# Substitutions in a minibinder against a Rieske (2Fe-2S) protein

The target was a Rieske (2Fe-2S) protein from Bacteroidia.

Target sequence: MKKIAICTTEECQSLGKKEVTIEGQPILIIYSDGKYYAIDSLCPHAKTRLISGRIEDETLTCANHGICFDLSDGAIRLDKIDEDLLEQLDVDNLPFGSLKIYPLTIENGMIMIEI

Starting binder sequence: GNGLPPDEIMEFYLSPVTPEIIKNMFQILGLEAPEKEYEKIAKMSPKEMKKELRRYLEKRYGKKLDVDVEVERLKDGTLRIRVTARRKKNQ

Folding the sequences together gives this model.
Amino acid sequence: MKKIAICTTEECQSLGKKEVTIEGQPILIIYSDGKYYAIDSLCPHAKTRLISGRIEDETLTCANHGICFDLSDGAIRLDKIDEDLLEQLDVDNLPFGSLKIYPLTIENGMIMIEI
Amino acid sequence: GNGLPPDEIMEFYLSPVTPEIIKNMFQILGLEAPEKEYEKIAKMSPKEMKKELRRYLEKRYGKKLDVDVEVERLKDGTLRIRVTARRKKNQ
């Protein structure tokens, strides 16, 4: 196991989102509505950077195609995807998986993740 | 908690490098220093910081752990500090 201290809580709050690349893996740190999240920075669907995504109600919407992920567990939120996009998806046979979530803690004012 | 777990890697990605962030890092590593030392360390080059961090870690843990420190400035200006620890075989 590797413990990574990424930034202070104050910096994360100020930015809203911060991307850090750790050994070739881009990871996105998010502050929203009093909570912190650490996720894979690349959208599972098209590998676009999720830093440009919109966050509402603990849900991240990818800016490329509007795929929606639950920030608590990474699950795909089909119920929040626009009807036009849903019609284009084979929902029984999606070519992409859920969003990877990294365990996150706060220690001495620093955001810590485990990889 | 606080402290350096044996046989694990800890990394710190610091941006910006301030005395407050250095103090936070020391606390996570189980280290203590006078407040003015954090100001000095925050201004050090990567080479100087590596030497100084190794000194503190050896003083704190050197009886039980072999400690290695790497300090690198990344292209985006972030300072990456990697601390590895291994149990000494004679313990």

All structures and outcomes here were computed rather than measured, with each effect judged from a predicted interface.

## 1. Y13M

The starting design was the first template, the best design so far against which a mutant was compared. Y13M replaced Tyr13 in the binder's first strand, which packed against target Ile4, Val20 and Ile22 and shared a backbone hydrogen bond with target Ala5.

In silico, Y13M lowered affinity sharply, and the template was kept. The mutant could not be placed on the target with confidence. Methionine is hydrophobic too, but its thin, flexible chain probably could not replace a broad ring on this patch.

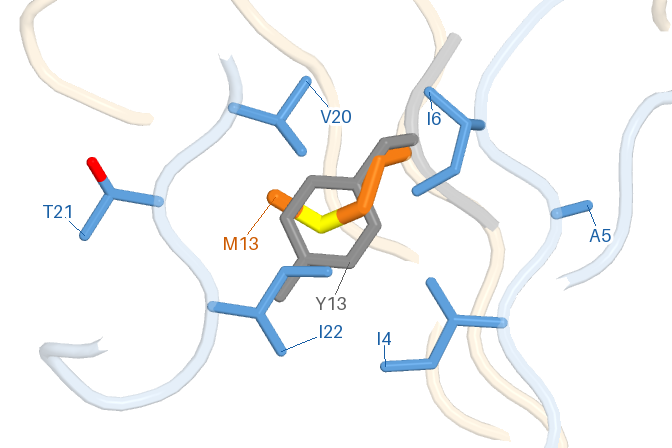
Y13M beside target Ile4, Ala5, Ile6, Val20, Thr21 and Ile22, with the old side chain in gray, the new one in orange and target residues in blue. The close-ups each come from a single predicted structure, whose polar contacts are dashed; the text counts only contacts that most of the models share.

## 2. P5E

Binder Pro5 lay in the loop before the first strand and had no lasting contact with the target.

For the modelled complex, P5E was an affinity-enhancing change, and the mutant became the template. Glu5 made no steady contact either, but binder Glu8 and Met10 now packed against target Lys3, with Glu8 also forming a salt bridge to it. Removing proline's backbone constraint may have let the neighboring strand settle closer.

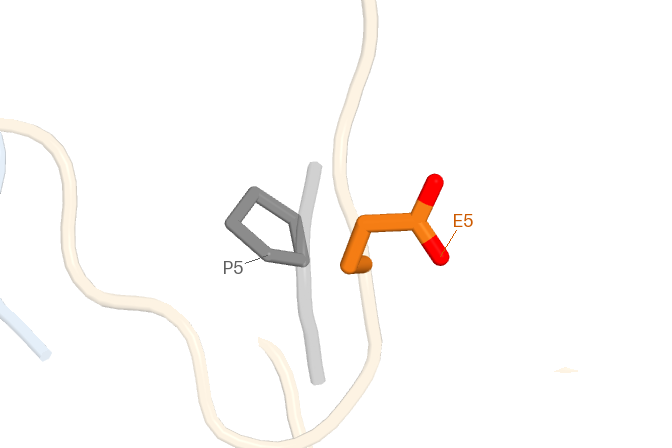
P5E, with no target residue near enough to be drawn.

## 3. M10R

M10R put arginine in place of binder Met10, a first-strand residue that rested against target Lys3.

The predicted grip on the target loosened greatly, and the substitution was dropped. No reliable binding arrangement emerged. Methionine can lie along the hydrocarbon stem of a lysine, whereas arginine probably brought a repelling positive charge to the same spot.

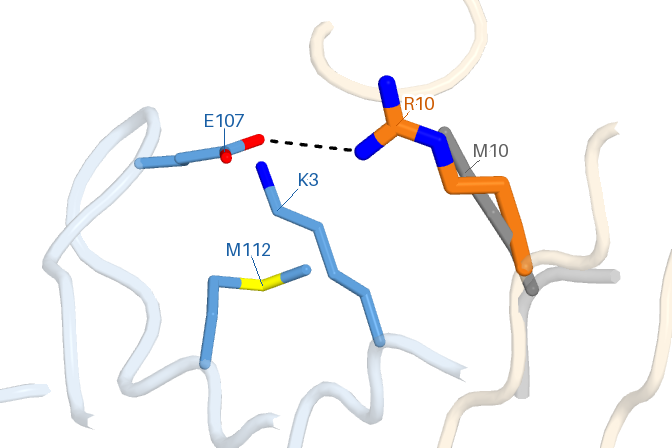
M10R with target Lys3, Glu107 and Met112.

## 4. E8V

Binder Glu8, in the first strand, packed against target Lys3 and paired with its charge. E8V exchanged it for a small nonpolar residue.

The mutant was predicted to be neither tighter nor looser than the template, which stayed in place. Val8 only grazed target Met1. The salt bridge thus seemed dispensable, perhaps because exposed ion pairs gain little in water, or because valine's preference for strands offset the loss.

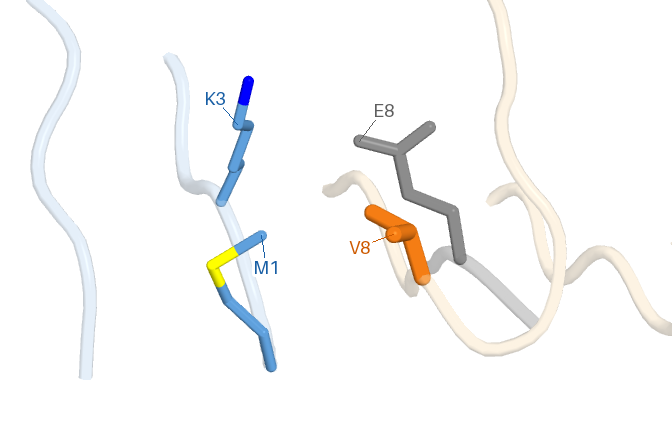
E8V with target Met1 and Lys3.

## 5. P16K

Binder Pro16 sat in the loop after the first strand, without a stable partner on the target.

Predicted affinity improved after P16K, and the template became P5E+P16K. Lys16 found no partner itself, but hydrogen bonds appeared from binder Ser15 to target Glu11 and from binder Gln27 to target Asn108. The benefit was probably indirect, with a freer loop allowing Ser15 to turn toward the target.

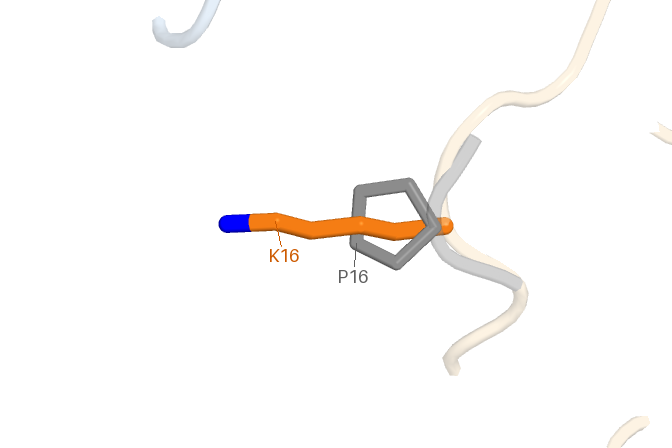
P16K, with no target residue close enough to be shown.

## 6. Y13R

Y13R placed a long, positive side chain at binder position 13, where tyrosine covered target Ile4, Val20 and Ile22.

In silico, affinity fell steeply, and Tyr13 was retained. The binder adopted a different pose, in which Arg13 formed salt bridges with target Asp70 and Asp73. It also made backbone hydrogen bonds to target Ile76 and Arg77, and lay against Arg77 despite their like charges. The original hydrophobic patch presumably could not accommodate a charge, and the new contacts did not compensate.

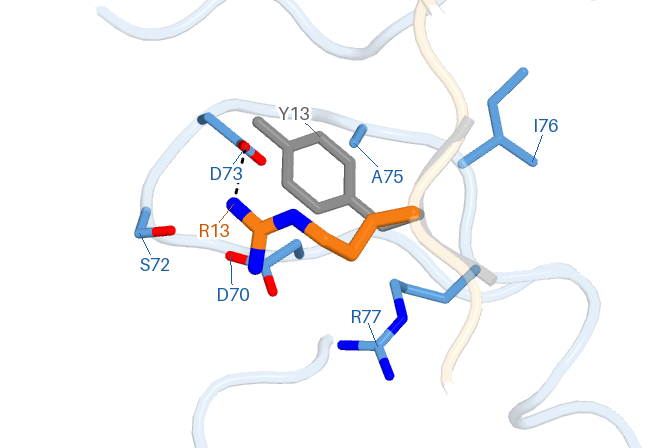
Y13R, with the old binder laid onto the new pose, near target Asp70, Ser72, Asp73, Ala75, Ile76 and Arg77.

## 7. F12I

Binder Phe12, in the first strand, lay against target Ala5. F12I exchanged its ring for a branched aliphatic group.

In the computed complex this was a strongly affinity-reducing change, and it was not adopted. Ile12 still touched Ala5, and binder Asn2 gained a hydrogen bond to target Asn108. However, binder Gln27 lost its hydrogen bond to Asn108, and binder Arg82 lost a salt bridge with target Glu23. These scattered changes suggested that the ring helped position the binder as a whole.

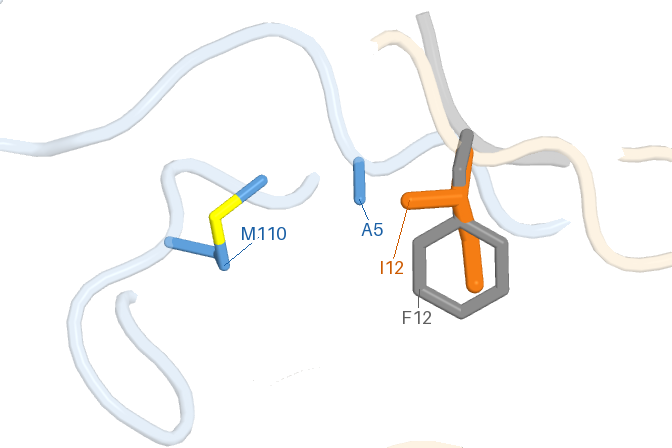
F12I with target Ala5 and Met110.

## 8. M10A

M10A cut binder Met10, which packed against target Lys3, back to a methyl side chain.

The modelled grip loosened, so the template was unchanged. Ala10 scarcely reached Lys3, although hydrogen bonds appeared from the backbone of binder Gly1 to Lys3 and from binder Asn24 to the backbone of target Asn108. Since alanine added no charge, the result suggested that methionine's packing was valuable in itself.

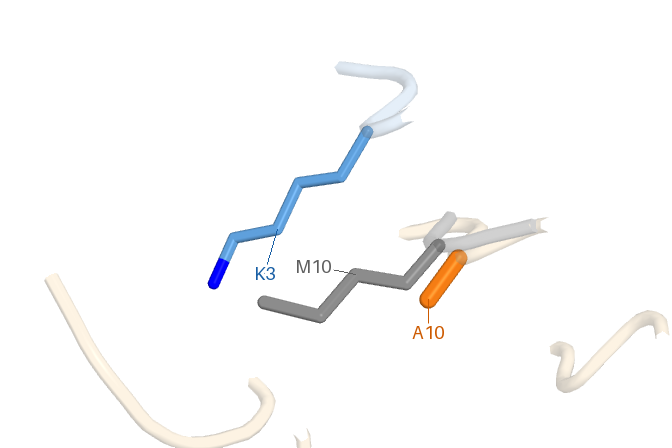
M10A with target Lys3.

## 9. L14K

Binder Leu14, at the end of the first strand, made only glancing contact with target Met110.

L14K was predicted to make a far looser binder than the template and was discarded. The complex had no dependable pose. Losing so light a contact hardly explained this, but leucine may have supported the binder's own hydrophobic packing, where a charge would be costly.

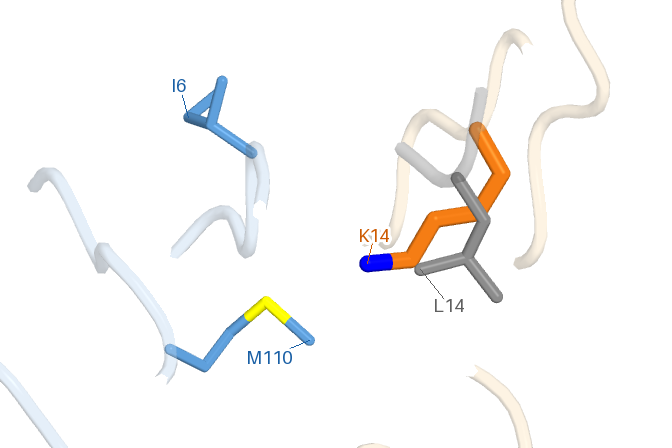
L14K with target Ile6 and Met110.

## 10. Y13P

Y13P introduced proline at binder Tyr13, whose backbone paired with target Ala5 while its ring met target Ile4, Val20 and Ile22.

Computed affinity after Y13P was greatly reduced, and the template stood. No convincing placement was found. Proline lacks both the aromatic ring and a backbone amide hydrogen, so it probably disrupted side-chain packing and strand pairing together.

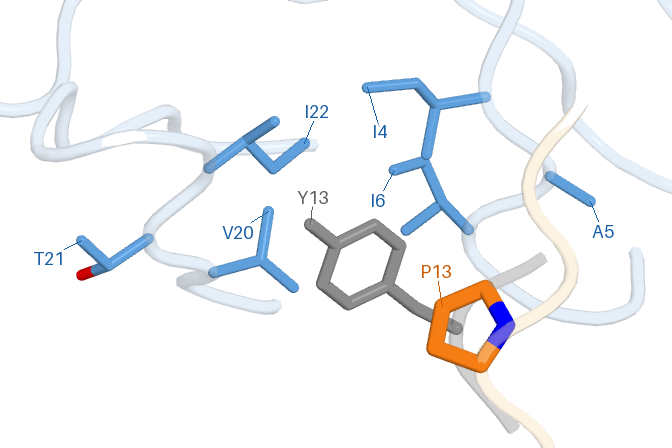
Y13P with target Ile4, Ala5, Ile6, Val20, Thr21 and Ile22.

## 11. Y13D

Y13D set a short acidic side chain where binder Tyr13 lay over target Ile4, Val20 and Ile22.

In silico, the substitution lowered affinity severely and was rejected. The binder's position was again uncertain. Burying a carboxylate against hydrocarbon carries a large desolvation cost. Together with the methionine, arginine and proline mutants, this suggested a need for a large, uncharged, probably aromatic residue.

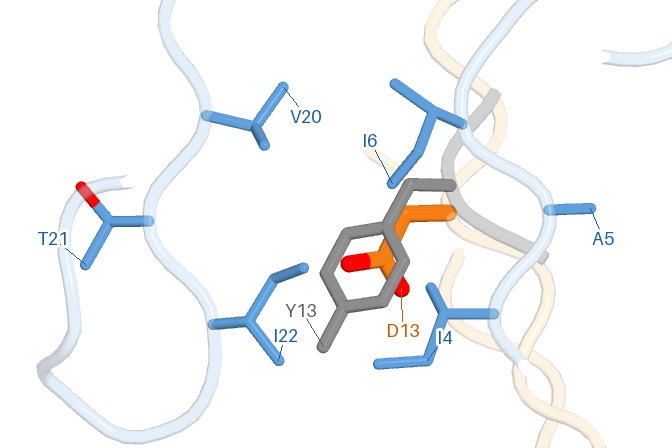
Y13D with target Ile4, Ala5, Ile6, Val20, Thr21 and Ile22.

## 12. I9T

Binder Ile9, in the first strand, made backbone hydrogen bonds with target Met1 and Lys3 and leaned on target Lys2.

For the modelled complex, I9T enhanced affinity, and the template became P5E+I9T+P16K. Thr9 kept the same contacts. Elsewhere, binder Phe12 reached target Met110, while binder Asn24 left Met110 to pack against target Asn108 and hydrogen-bond to its backbone. Threonine retains the beta-branching that favors a strand, and its smaller, more polar side chain may have suited a position beside lysine.

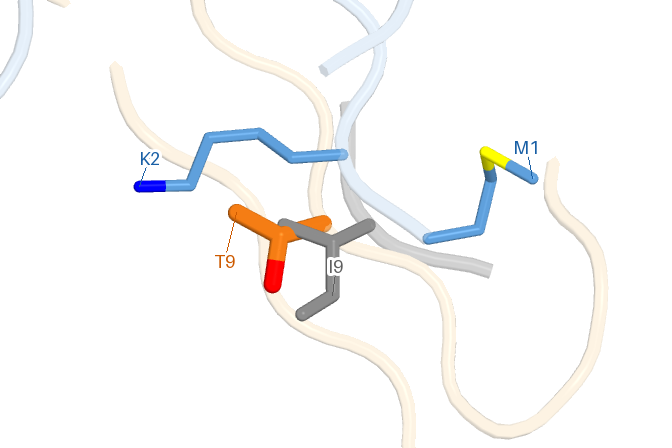
I9T with target Met1 and Lys2.

## 13. R55K

R55K altered Arg55 in the binder's third helix, which had no persistent contact with the target.

The predicted grip neither tightened nor loosened, and the template kept Arg55. Lys55 did not engage the target either. Exchanging positive residues outside the interface probably left the binding surface undisturbed.

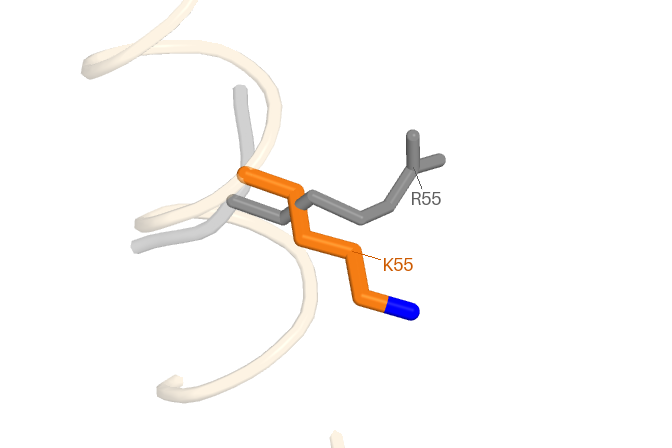
R55K, with no target residue near enough to be drawn.

## 14. M10Q

M10Q replaced binder Met10, still resting on target Lys3, with a polar residue of similar length.

The mutant was predicted to bind more loosely than the template and was set aside. Gln10 only brushed Lys3, although the backbone of binder Gly1 gained a hydrogen bond to that lysine. Length alone seemed insufficient. Taken with the alanine and arginine mutants, this pointed to a need for both reach and nonpolar character.

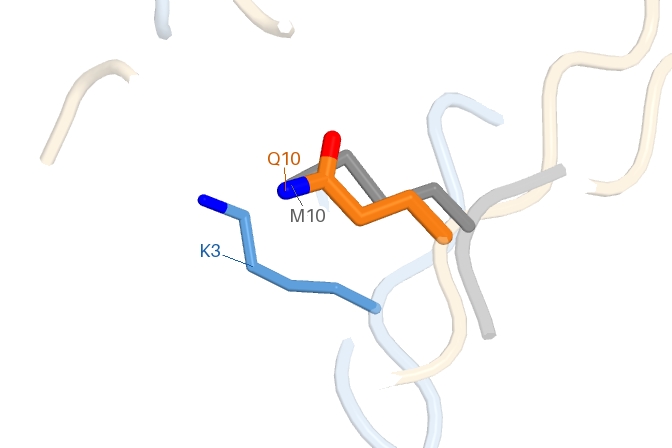
M10Q with target Lys3.

## 15. L14T

L14T put a smaller, polar residue at binder Leu14, which lightly touched target Met110.

Predicted affinity after L14T was much reduced, and leucine stayed. Thr14 had no steady target contact. Binder Ile28 lost its packing against target Glu107, while binder Asn24 returned to Met110. As with lysine here, a plausible reading was that leucine's hydrophobic bulk had helped hold the binder's strand and first helix in position.

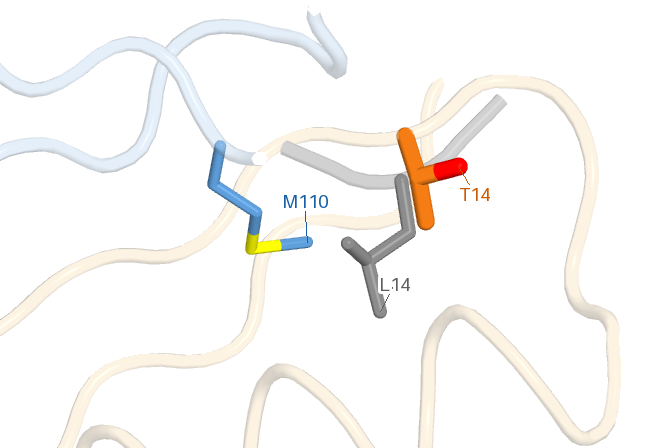
L14T with target Met110.

## 16. R82S

Arg82, in the binder's third strand, sat near the likewise positive target Lys2. R82S removed the binder's charge there.

In silico, affinity was essentially unaltered, and the substitution was not carried forward. Ser82 made no lasting contact with the target. Any repulsion had probably been weak, since long, exposed side chains can move apart and are screened by water.

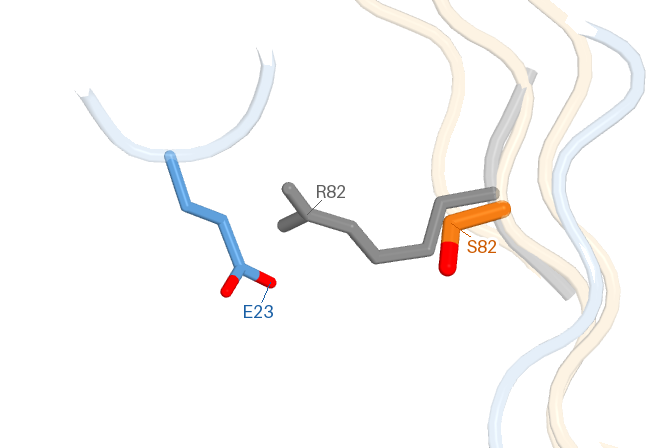
R82S with target Glu23.

## 17. T9Y

T9Y introduced an aromatic ring at binder Thr9, which touched target Lys2 and paired with the backbone of target Met1 and Lys3.

In the computed complex this change reduced affinity greatly, and Thr9 was kept. Tyr9 held on to Lys2 and Lys3 but lost the hydrogen bond with Met1. Binder Glu11 lost its packing and salt bridge with Lys2, and binder Phe12 left target Met110 as binder Asn24 regained it. The ring may have crowded a site that accommodated the more compact isoleucine and threonine.

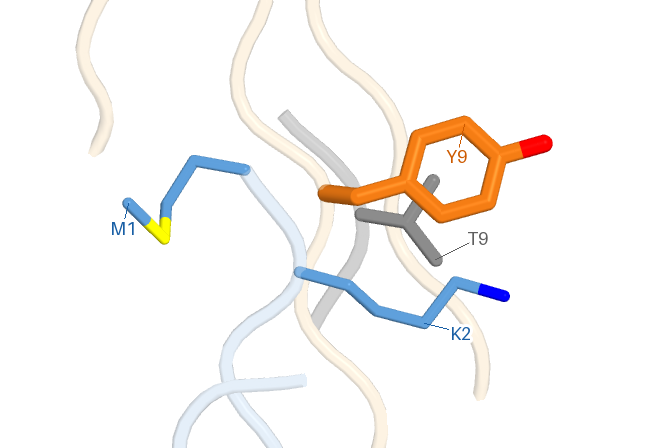
T9Y with target Met1 and Lys2.

## The best design and what the target wants

The best design was P5E+I9T+P16K, which had a confidently modelled interface and was predicted to bind far better than the starting design.

Final binder sequence: GNGLEPDETMEFYLSKVTPEIIKNMFQILGLEAPEKEYEKIAKMSPKEMKKELRRYLEKRYGKKLDVDVEVERLKDGTLRIRVTARRKKNQ

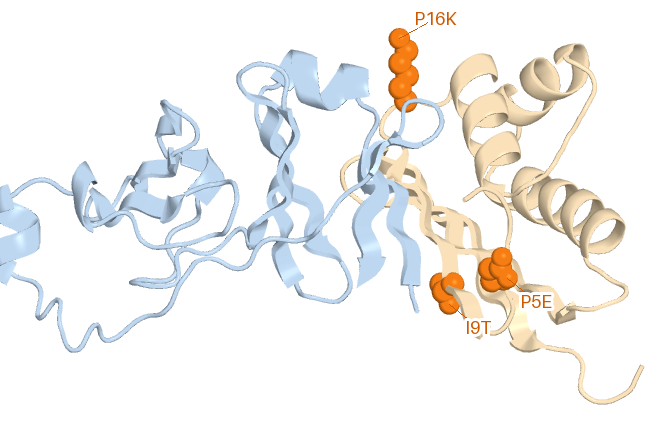
The whole final complex, with the target in pale blue, the binder in pale orange and the side chains that differ from the start as orange spheres.

The predictions favored a binder strand paired with the backbone of target Met1, Lys3 and Ala5. Along that strand they preferred a compact, beta-branched residue at position 9, ideally threonine, and a long nonpolar one at 10 against target Lys3. They also favored phenylalanine at 12 against target Ala5 and Met110, tyrosine at 13 over target Ile4, Ile6, Val20 and Ile22, and leucine at 14 despite its slight contact.

Other contacts were present but were never tested by substitution. Binder Glu11 joined the strand pairing and formed a salt bridge with target Lys2, and binder Ser15 hydrogen-bonded to the target's own Glu11. In the binder's first helix, polar Asn24 and Gln27 engaged target Asn108, while Ile21 met target Thr8 and Ile28 covered the surface around target Met110 and Met112.

Replacing the loop prolines on either side of the strand, with glutamate at 5 and lysine at 16, improved predicted binding, apparently indirectly. The substitutions tried at binder positions 8, 55 and 82 made little difference. The predictions disfavored removing the ring at 12 or 13, adding one at 9, and placing short, polar or charged side chains at 10 or 14.